# Designing a nanobody against a Streptomyces NucA/NucB deoxyribonuclease domain-containing protein

Target: MRLPGFAPTFSLSHTDPKVNESATHIADAQRAITGHPGASTPLHRITDERTISKHRSAMCGRSHAPSGKDCDEYPFAATKEGGNPRRGSIRVISAGDNRTADALLGSCYKSQRVLNSDAYYVHIK

Starting nanobody, numbered sequentially: QVKLEESGGGLVQAGRSLRLSCAASEHISGFYFMGWFRQAPGKERESVAVIIIPNDSPSYADSVKGRFTISRDNAKKTLYLQMNSLKPEDTAVYYCAARGVGKDGYDSWGQGTQVTVSS

Predicted complex (target, then binder):
Amino acid sequence: MRLPGFAPTFSLSHTDPKVNESATHIADAQRAITGHPGASTPLHRITDERTISKHRSAMCGRSHAPSGKDCDEYPFAATKEGGNPRRGSIRVISAGDNRTADALLGSCYKSQRVLNSDAYYVHIK
Amino acid sequence: QVKLEESGGGLVQAGRSLRLSCAASEHISGFYFMGWFRQAPGKERESVAVIIIPNDSPSYADSVKGRFTISRDNAKKTLYLQMNSLKPEDTAVYYCAARGVGKDGYDSWGQGTQVTVSS
Repeated sequence: MRLPGFAPTFSLSHTDPKVNESATHIADAQRAITGHPGASTPLHRITDERTISKHRSAMCGRSHAPSGKDCDEYPFAATKEGGNPRRGSIRVISAGDNRTADALLGSCYKSQRVLNSDAYYVHIK
Repeated sequence: QVKLEESGGGLVQAGRSLRLSCAASEHISGFYFMGWFRQAPGKERESVAVIIIPNDSPSYADSVKGRFTISRDNAKKTLYLQMNSLKPEDTAVYYCAARGVGKDGYDSWGQGTQVTVSS
């Protein structure tokens, strides 16, 4: 049994217009994917760039989203749970939304000291 | 080997419409992504519209949003691009492309069809 409050939580709001598309995608993915990764079970950060690149290649890859758009992945490529098409979700969203959400995640990693292999949760409010 | 063949290009007056077709040699539901790209003379090829096949999720470049619609007919193994309210800036060679499951990018491309929009 994991004790509450020992694993950090990254939060986004689906009503925040800066990250609405990212938040909506994550919420949809958490509902649809078996095991509800990030919600019912934690994600685990990885920092090895080679592994992250392999995760991206298996999911969004070189999809060449239209101008102003990015291909978004959940679970994130920088997690142990990422990079699995059978247990993951992709969605094309605006690049500005994606960049803002990515910056907030990075800030969360720093402020909550989420290091390589550390567990964390993702909450959409 | 997957073959993609575009058709429906031509010369058209500004404000008019064209519908491009992309006939695939294999069933479309076996792809991960499909999309339409275009290349104008002297410019780099750009993504115009893409669709994530498993979730039927289309996305468009801002320059064509509201005017172009990507769609498909699985029974005919055909991807479409409906292009409304055409502008001279839409003049380009249009390519159909597909990304197979297990690939990290678009691995199948058509030969292209010319679209020319006159003012």

All structures and binding outcomes here are computed predictions, not experimental measurements.

## The CDR loops

Trial 1. Are phenylalanine in place of Tyr32 and methionine in place of Phe33, in the binder's CDR1, expected to increase affinity?

Result: Yes, an increase is expected, and both are kept. Without its hydroxyl, ring 32 touches target Met59 as well as Ile90, while flexible Met33 retains the contacts with target Ser63 and Ile90. Both plausibly suit this largely nonpolar patch, but the trial cannot separate their effects.

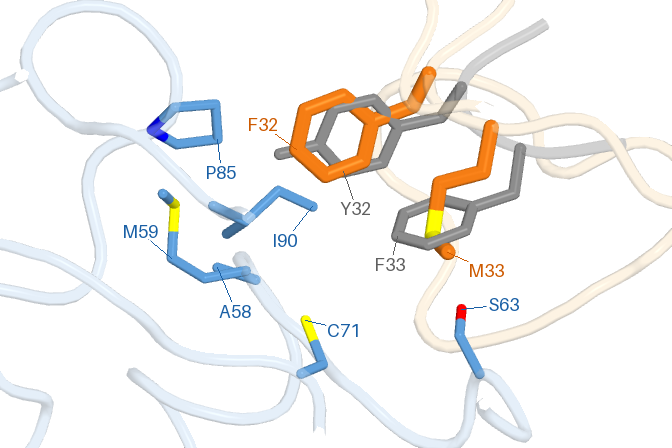
Binder Phe32 and Met33 (orange) and the old side chains (gray), near target Met59, Ser63 and Ile90 (blue). In every panel, a dashed line is a polar contact in that particular model; the description keeps to bonds found in a majority of the models.

Trial 2. Does valine in place of Ser59, in CDR2, confer improved recognition of the target?

Result: No, predicted recognition worsens sharply. The small serine rests against Val92 on a target strand, whereas the variant has no reliable binding pose. A branched side chain may not fit.

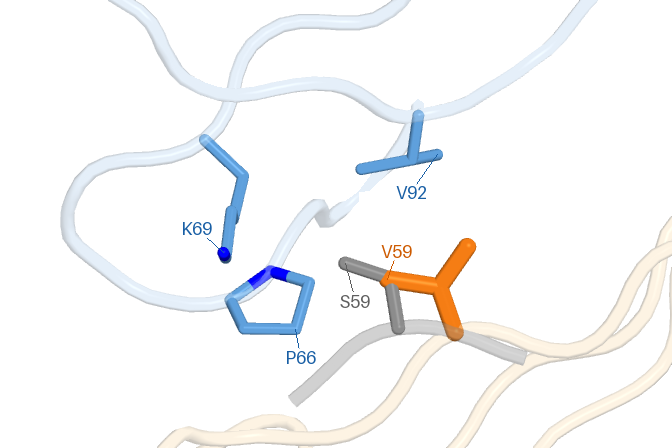
Valine in place of binder Ser59, near target Pro66, Lys69 and Val92.

Trial 3. Does tryptophan in place of Arg99, in CDR3, leave affinity intact?

Result: No, predicted affinity drops steeply, and no convincing complex forms. Arginine hydrogen-bonds to the backbone of target Ser57, Met59 and Cys60, where a helix gives way to a loop. Tryptophan's lone NH probably cannot replace that network.

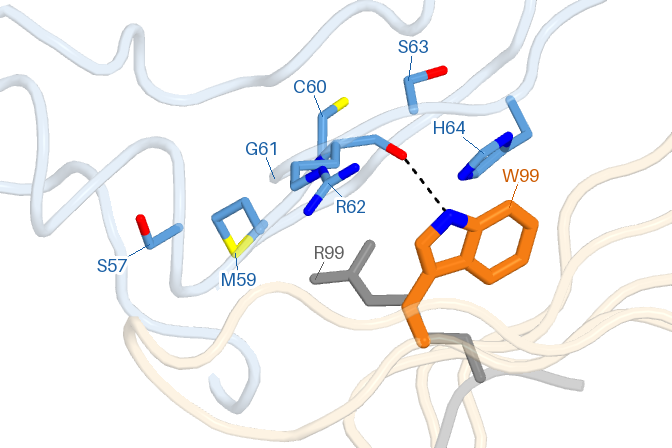
Tryptophan in place of binder Arg99, near target Ser57, Met59 and Cys60.

Trial 4. Is valine in place of Asp104, in CDR3, expected to increase affinity?

Result: No; little change is expected, so aspartate stays. Valine trades a salt bridge to target Arg62 and contact with Ser57 for packing against Gly61 and Arg62. The backbone-to-backbone hydrogen bond with Arg62 survives, which may explain the tolerance.

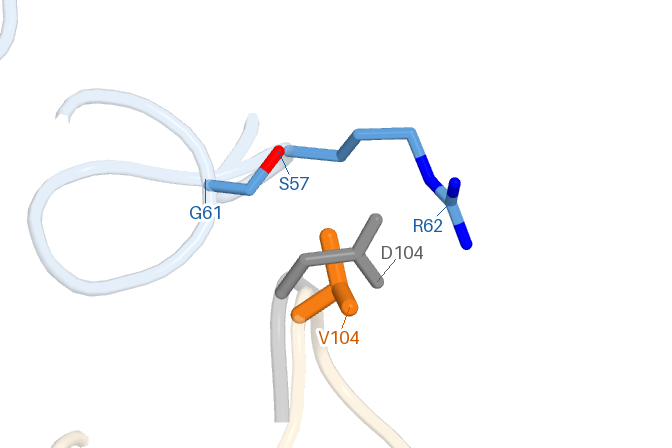
Valine in place of binder Asp104, near target Ser57, Gly61 and Arg62.

Trial 5. Do tyrosines in place of Ile52 and Ser59, both in CDR2, improve recognition?

Result: No, modelled recognition is far worse, with no dependable pose. The original residues lie against target Ile90 and Val92, and either bulky ring could crowd that strand.

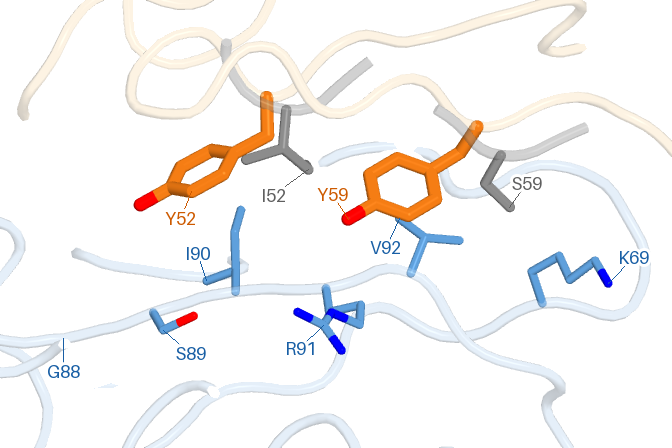
Tyrosines in place of binder Ile52 and Ser59, near target Ile90, Arg91 and Val92.

Trial 6. Do serine in place of Phe32 and tryptophan in place of Val50, in CDR2, leave affinity intact?

Result: No, computed affinity falls greatly, and the binder's placement becomes uncertain. Serine removes the ring covering target Met59 and Ile90, while tryptophan adds bulk where valine meets target Pro66 and Val92. Either could be responsible.

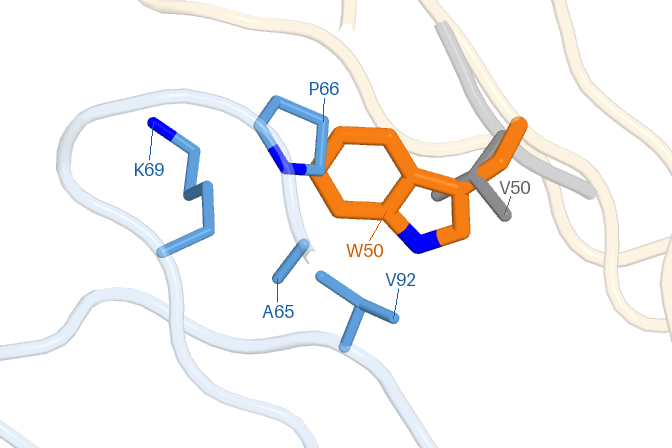
Tryptophan in place of binder Val50, overlaid on the earlier pose near target Pro66 and Val92.

Trial 7. Are phenylalanine in place of Met33 and glycine in place of Lys103, in CDR3, expected to increase affinity?

Result: No; a large decrease is expected, without a reliable pose. Met33 contacts target Ser63 and Ile90, whereas Lys103 only grazes target Ser57. The ring may fit less well, or glycine may loosen CDR3.

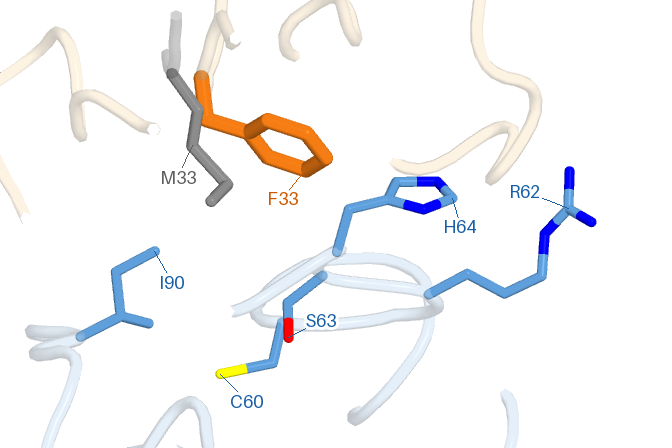
Phenylalanine in place of binder Met33, near target Ser63 and Ile90.

Trial 8. Do glutamates in place of Gly105 and Tyr106, in CDR3, confer improved recognition?

Result: No, predicted recognition worsens greatly. Previously, Gly105 brushes target Arg62 and Tyr106 leans on target Ser63. The variant docks differently: Glu105 hydrogen-bonds to target Ser11 and His123, and Glu106 has no steady partner. New hydrogen bonds need not mean a better design.

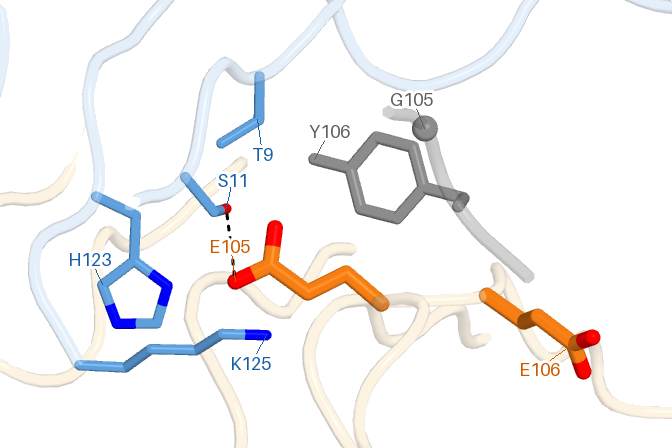
Glutamates in place of binder Gly105 and Tyr106, near target Ser11 and His123, with the earlier binder overlaid on the variant's pose.

Trial 9. Does isoleucine in place of Val50 leave affinity intact?

Result: Yes, predicted affinity is about the same, and valine stays. Both residues touch target Pro66 and Val92, suggesting room for one more carbon. Binder Tyr106 gains a hydrogen bond to the target's Ser63 backbone and contact with His64, without evident benefit.

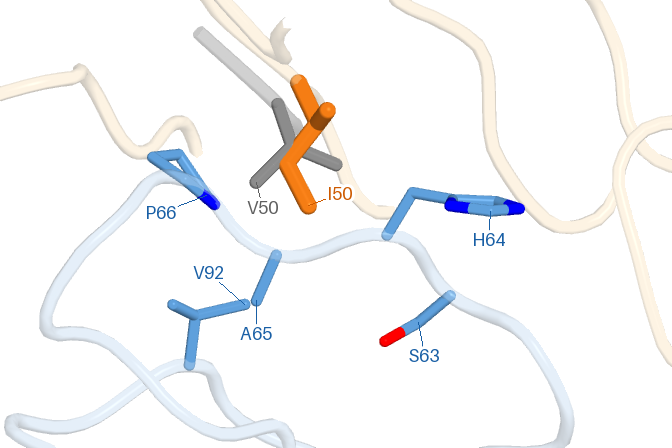
Isoleucine in place of binder Val50, near target Pro66 and Val92.

Trial 10. Are serine in place of Met33 and isoleucine in place of Tyr106 expected to increase affinity?

Result: No; a large decrease is expected, and no trustworthy pose emerges. Both original residues press against target Ser63, and Met33 also reaches Ile90. Smaller replacements may leave that surface poorly covered.

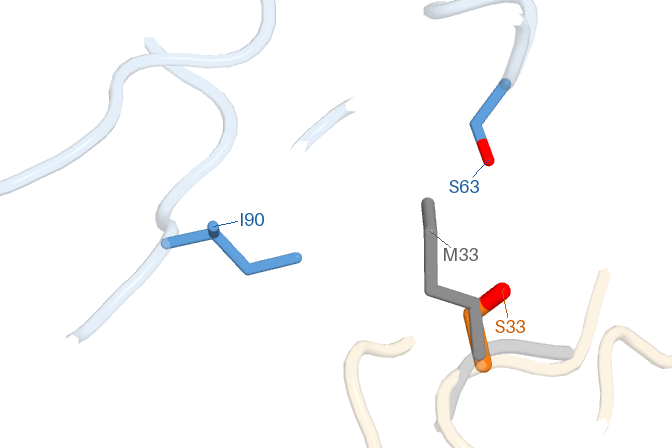
Serine in place of binder Met33, overlaid on the earlier pose near target Ser63 and Ile90.

Trial 11. Do tyrosine in place of Ile52 and tryptophan in place of Asp104 improve recognition?

Result: No, modelled recognition is much worse. Ile52 meets target Ile90 and Asp104 pairs with target Arg62, but the variant cannot be placed confidently. Tyr52 also appears in trial 5, making it a suspect, though neither trial isolates it.

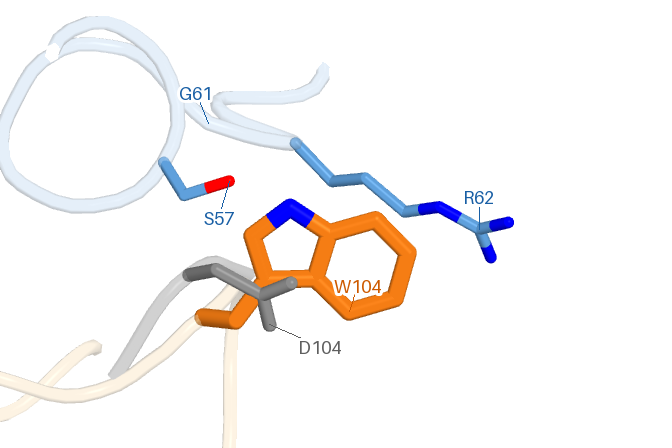
Tryptophan in place of binder Asp104, near target Ser57, Gly61 and Arg62.

## Around the target's Ile90–Val92 strand

Trial 12. Does threonine in place of Ser59 leave the binder's affinity intact?

Result: No, predicted affinity drops sharply, leaving no credible pose. Threonine keeps the hydroxyl but adds a methyl group where serine meets target Val92. Together with the valine trial, this suggests a tight limit on size or branching.

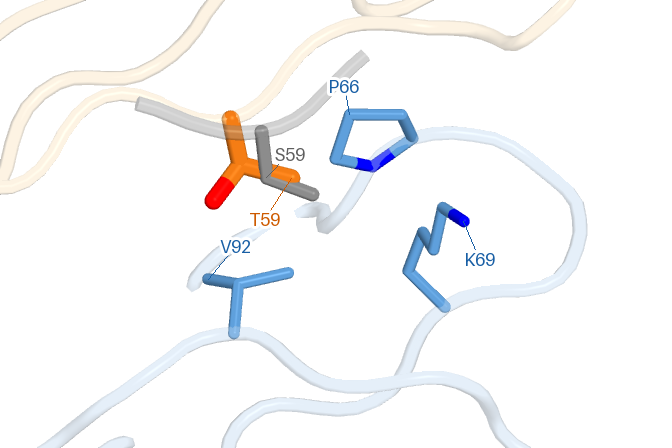
Threonine in place of binder Ser59, near target Pro66, Lys69 and Val92.

Trial 13. Is glutamine in place of Pro54, in CDR2, expected to increase affinity?

Result: Yes, an increase is expected, and Gln54 joins the best design so far. Proline makes no lasting contact, and glutamine only skims target Pro85 and Gly88. Such light contacts explain little; removing proline may let the loop settle better.

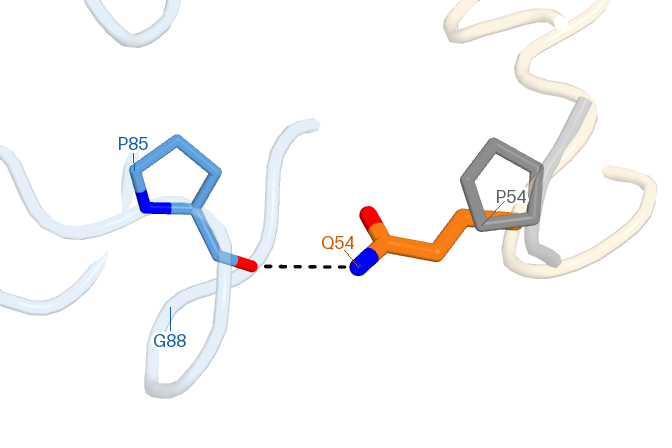
Glutamine in place of binder Pro54, near target Pro85 and Gly88.

Trial 14. Does tyrosine in place of Phe32 confer improved recognition?

Result: No; predicted recognition is essentially unaffected, so phenylalanine remains. Tyrosine still covers target Met59 and Ile90 and adds Pro85. Binder Met33 regains contact with target Ile90, absent in the best design so far. The hydroxyl appears to matter little.

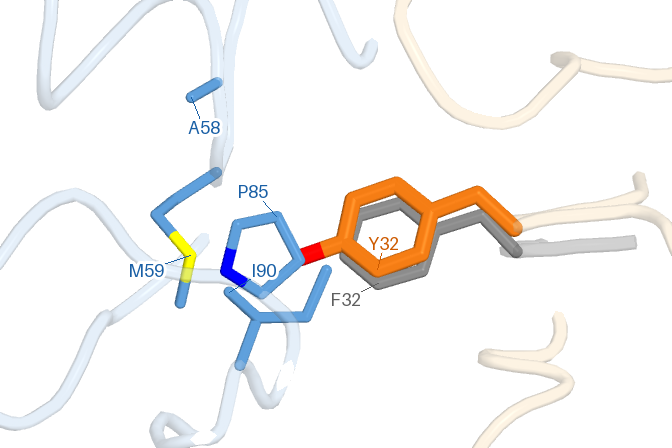
Tyrosine in place of binder Phe32, near target Met59, Pro85 and Ile90.

Trial 15. Does phenylalanine in place of Met33, on its own, leave affinity intact?

Result: No, computed affinity drops. The contacts do not explain this: phenylalanine keeps target Ser63 and adds Ile90, while binder Tyr106 gains a hydrogen bond to the Ser63 backbone. With trial 14, this points to methionine as the likely source of the gain in trial 1.

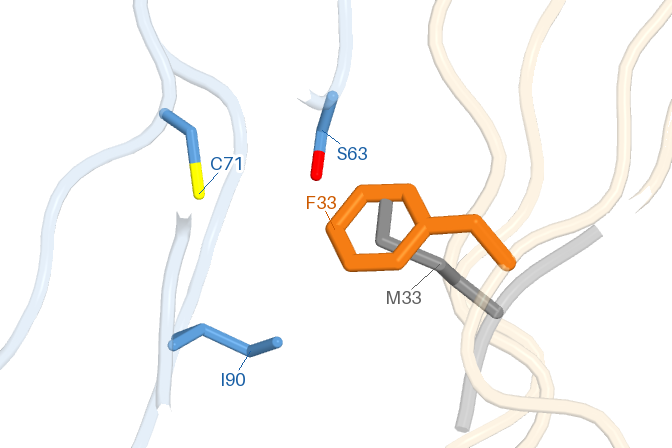
Phenylalanine in place of binder Met33, near target Ser63, Cys71 and Ile90.

Trial 16. Are tyrosine in place of Ser59 and threonine in place of Tyr106 expected to increase affinity?

Result: No; a large decrease is expected, and the pose is unresolved. Tyrosine may crowd the spot where serine meets target Val92, while threonine removes the ring resting on target Ser63. Their effects cannot be separated.

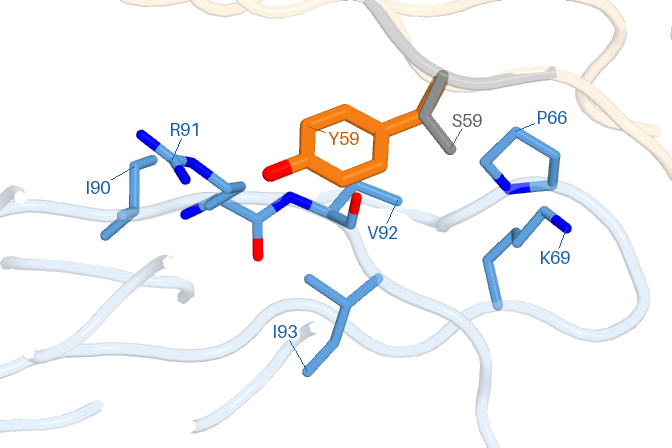
Tyrosine in place of binder Ser59, overlaid on the earlier pose near target Pro66 and Val92.

Trial 17. Does valine in place of Ile52 confer improved recognition?

Result: Yes, predicted recognition improves, and the substitution is kept. Valine still touches target Ile90, binder Met33 regains that same partner, and binder Asp104 shifts its packing from target Ser57 to Arg62. The shorter side chain may let neighbouring loops seat better.

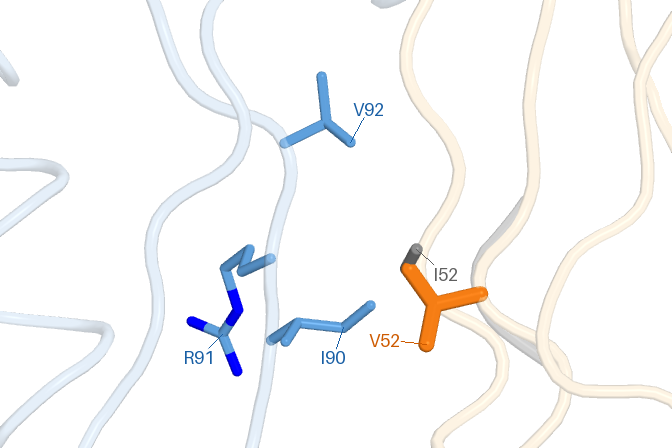
Valine in place of binder Ile52, near target Ile90, Arg91 and Val92.

## The whole interface

The best design overall carries Phe32, Met33, Val52 and Gln54. It is predicted to bind far better than the starting nanobody, with a confidently modelled interface.

Final sequence: QVKLEESGGGLVQAGRSLRLSCAASEHISGFFMMGWFRQAPGKERESVAVIVIQNDSPSYADSVKGRFTISRDNAKKTLYLQMNSLKPEDTAVYYCAARGVGKDGYDSWGQGTQVTVSS

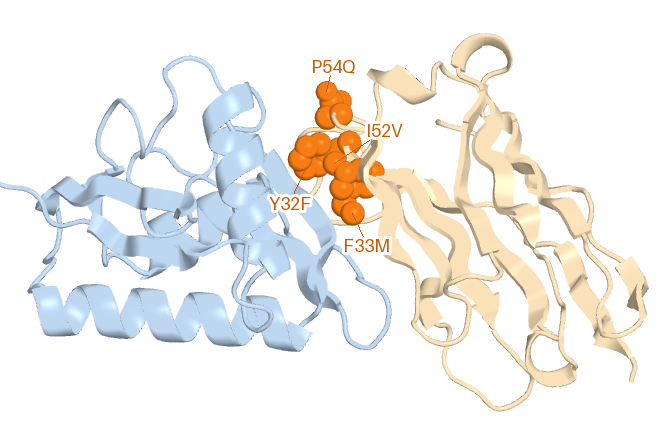
The final complex, with the target pale blue, the binder pale orange and the substituted side chains as orange spheres.

The predictions favor nonpolar coverage of target Ile90 by the binder: an aromatic ring at 32, methionine rather than phenylalanine at 33, and compact valine at 52. Glutamine is preferred to proline at 54. Beside target Val92, they favor valine or isoleucine at 50 and serine at 59.

Along the target's Ser57–His64 stretch, they favor keeping binder Arg99 for its hydrogen bonds and probably the ring of Tyr106. Position 104 bonds through its backbone and accepts aspartate or valine. Other contacts persist but are untested: binder Phe37 and Ser47 with target His64, binder Asn55 with target Ile90, and the salt bridge from binder Asp62 to target Lys69.

The predictions argue most clearly against enlarging binder Ser59 or exchanging Arg99 for tryptophan. Bulky aromatics at 50 or 52, and removal of the ring at 32 or 106, also look unfavorable, though that evidence comes only from paired substitutions.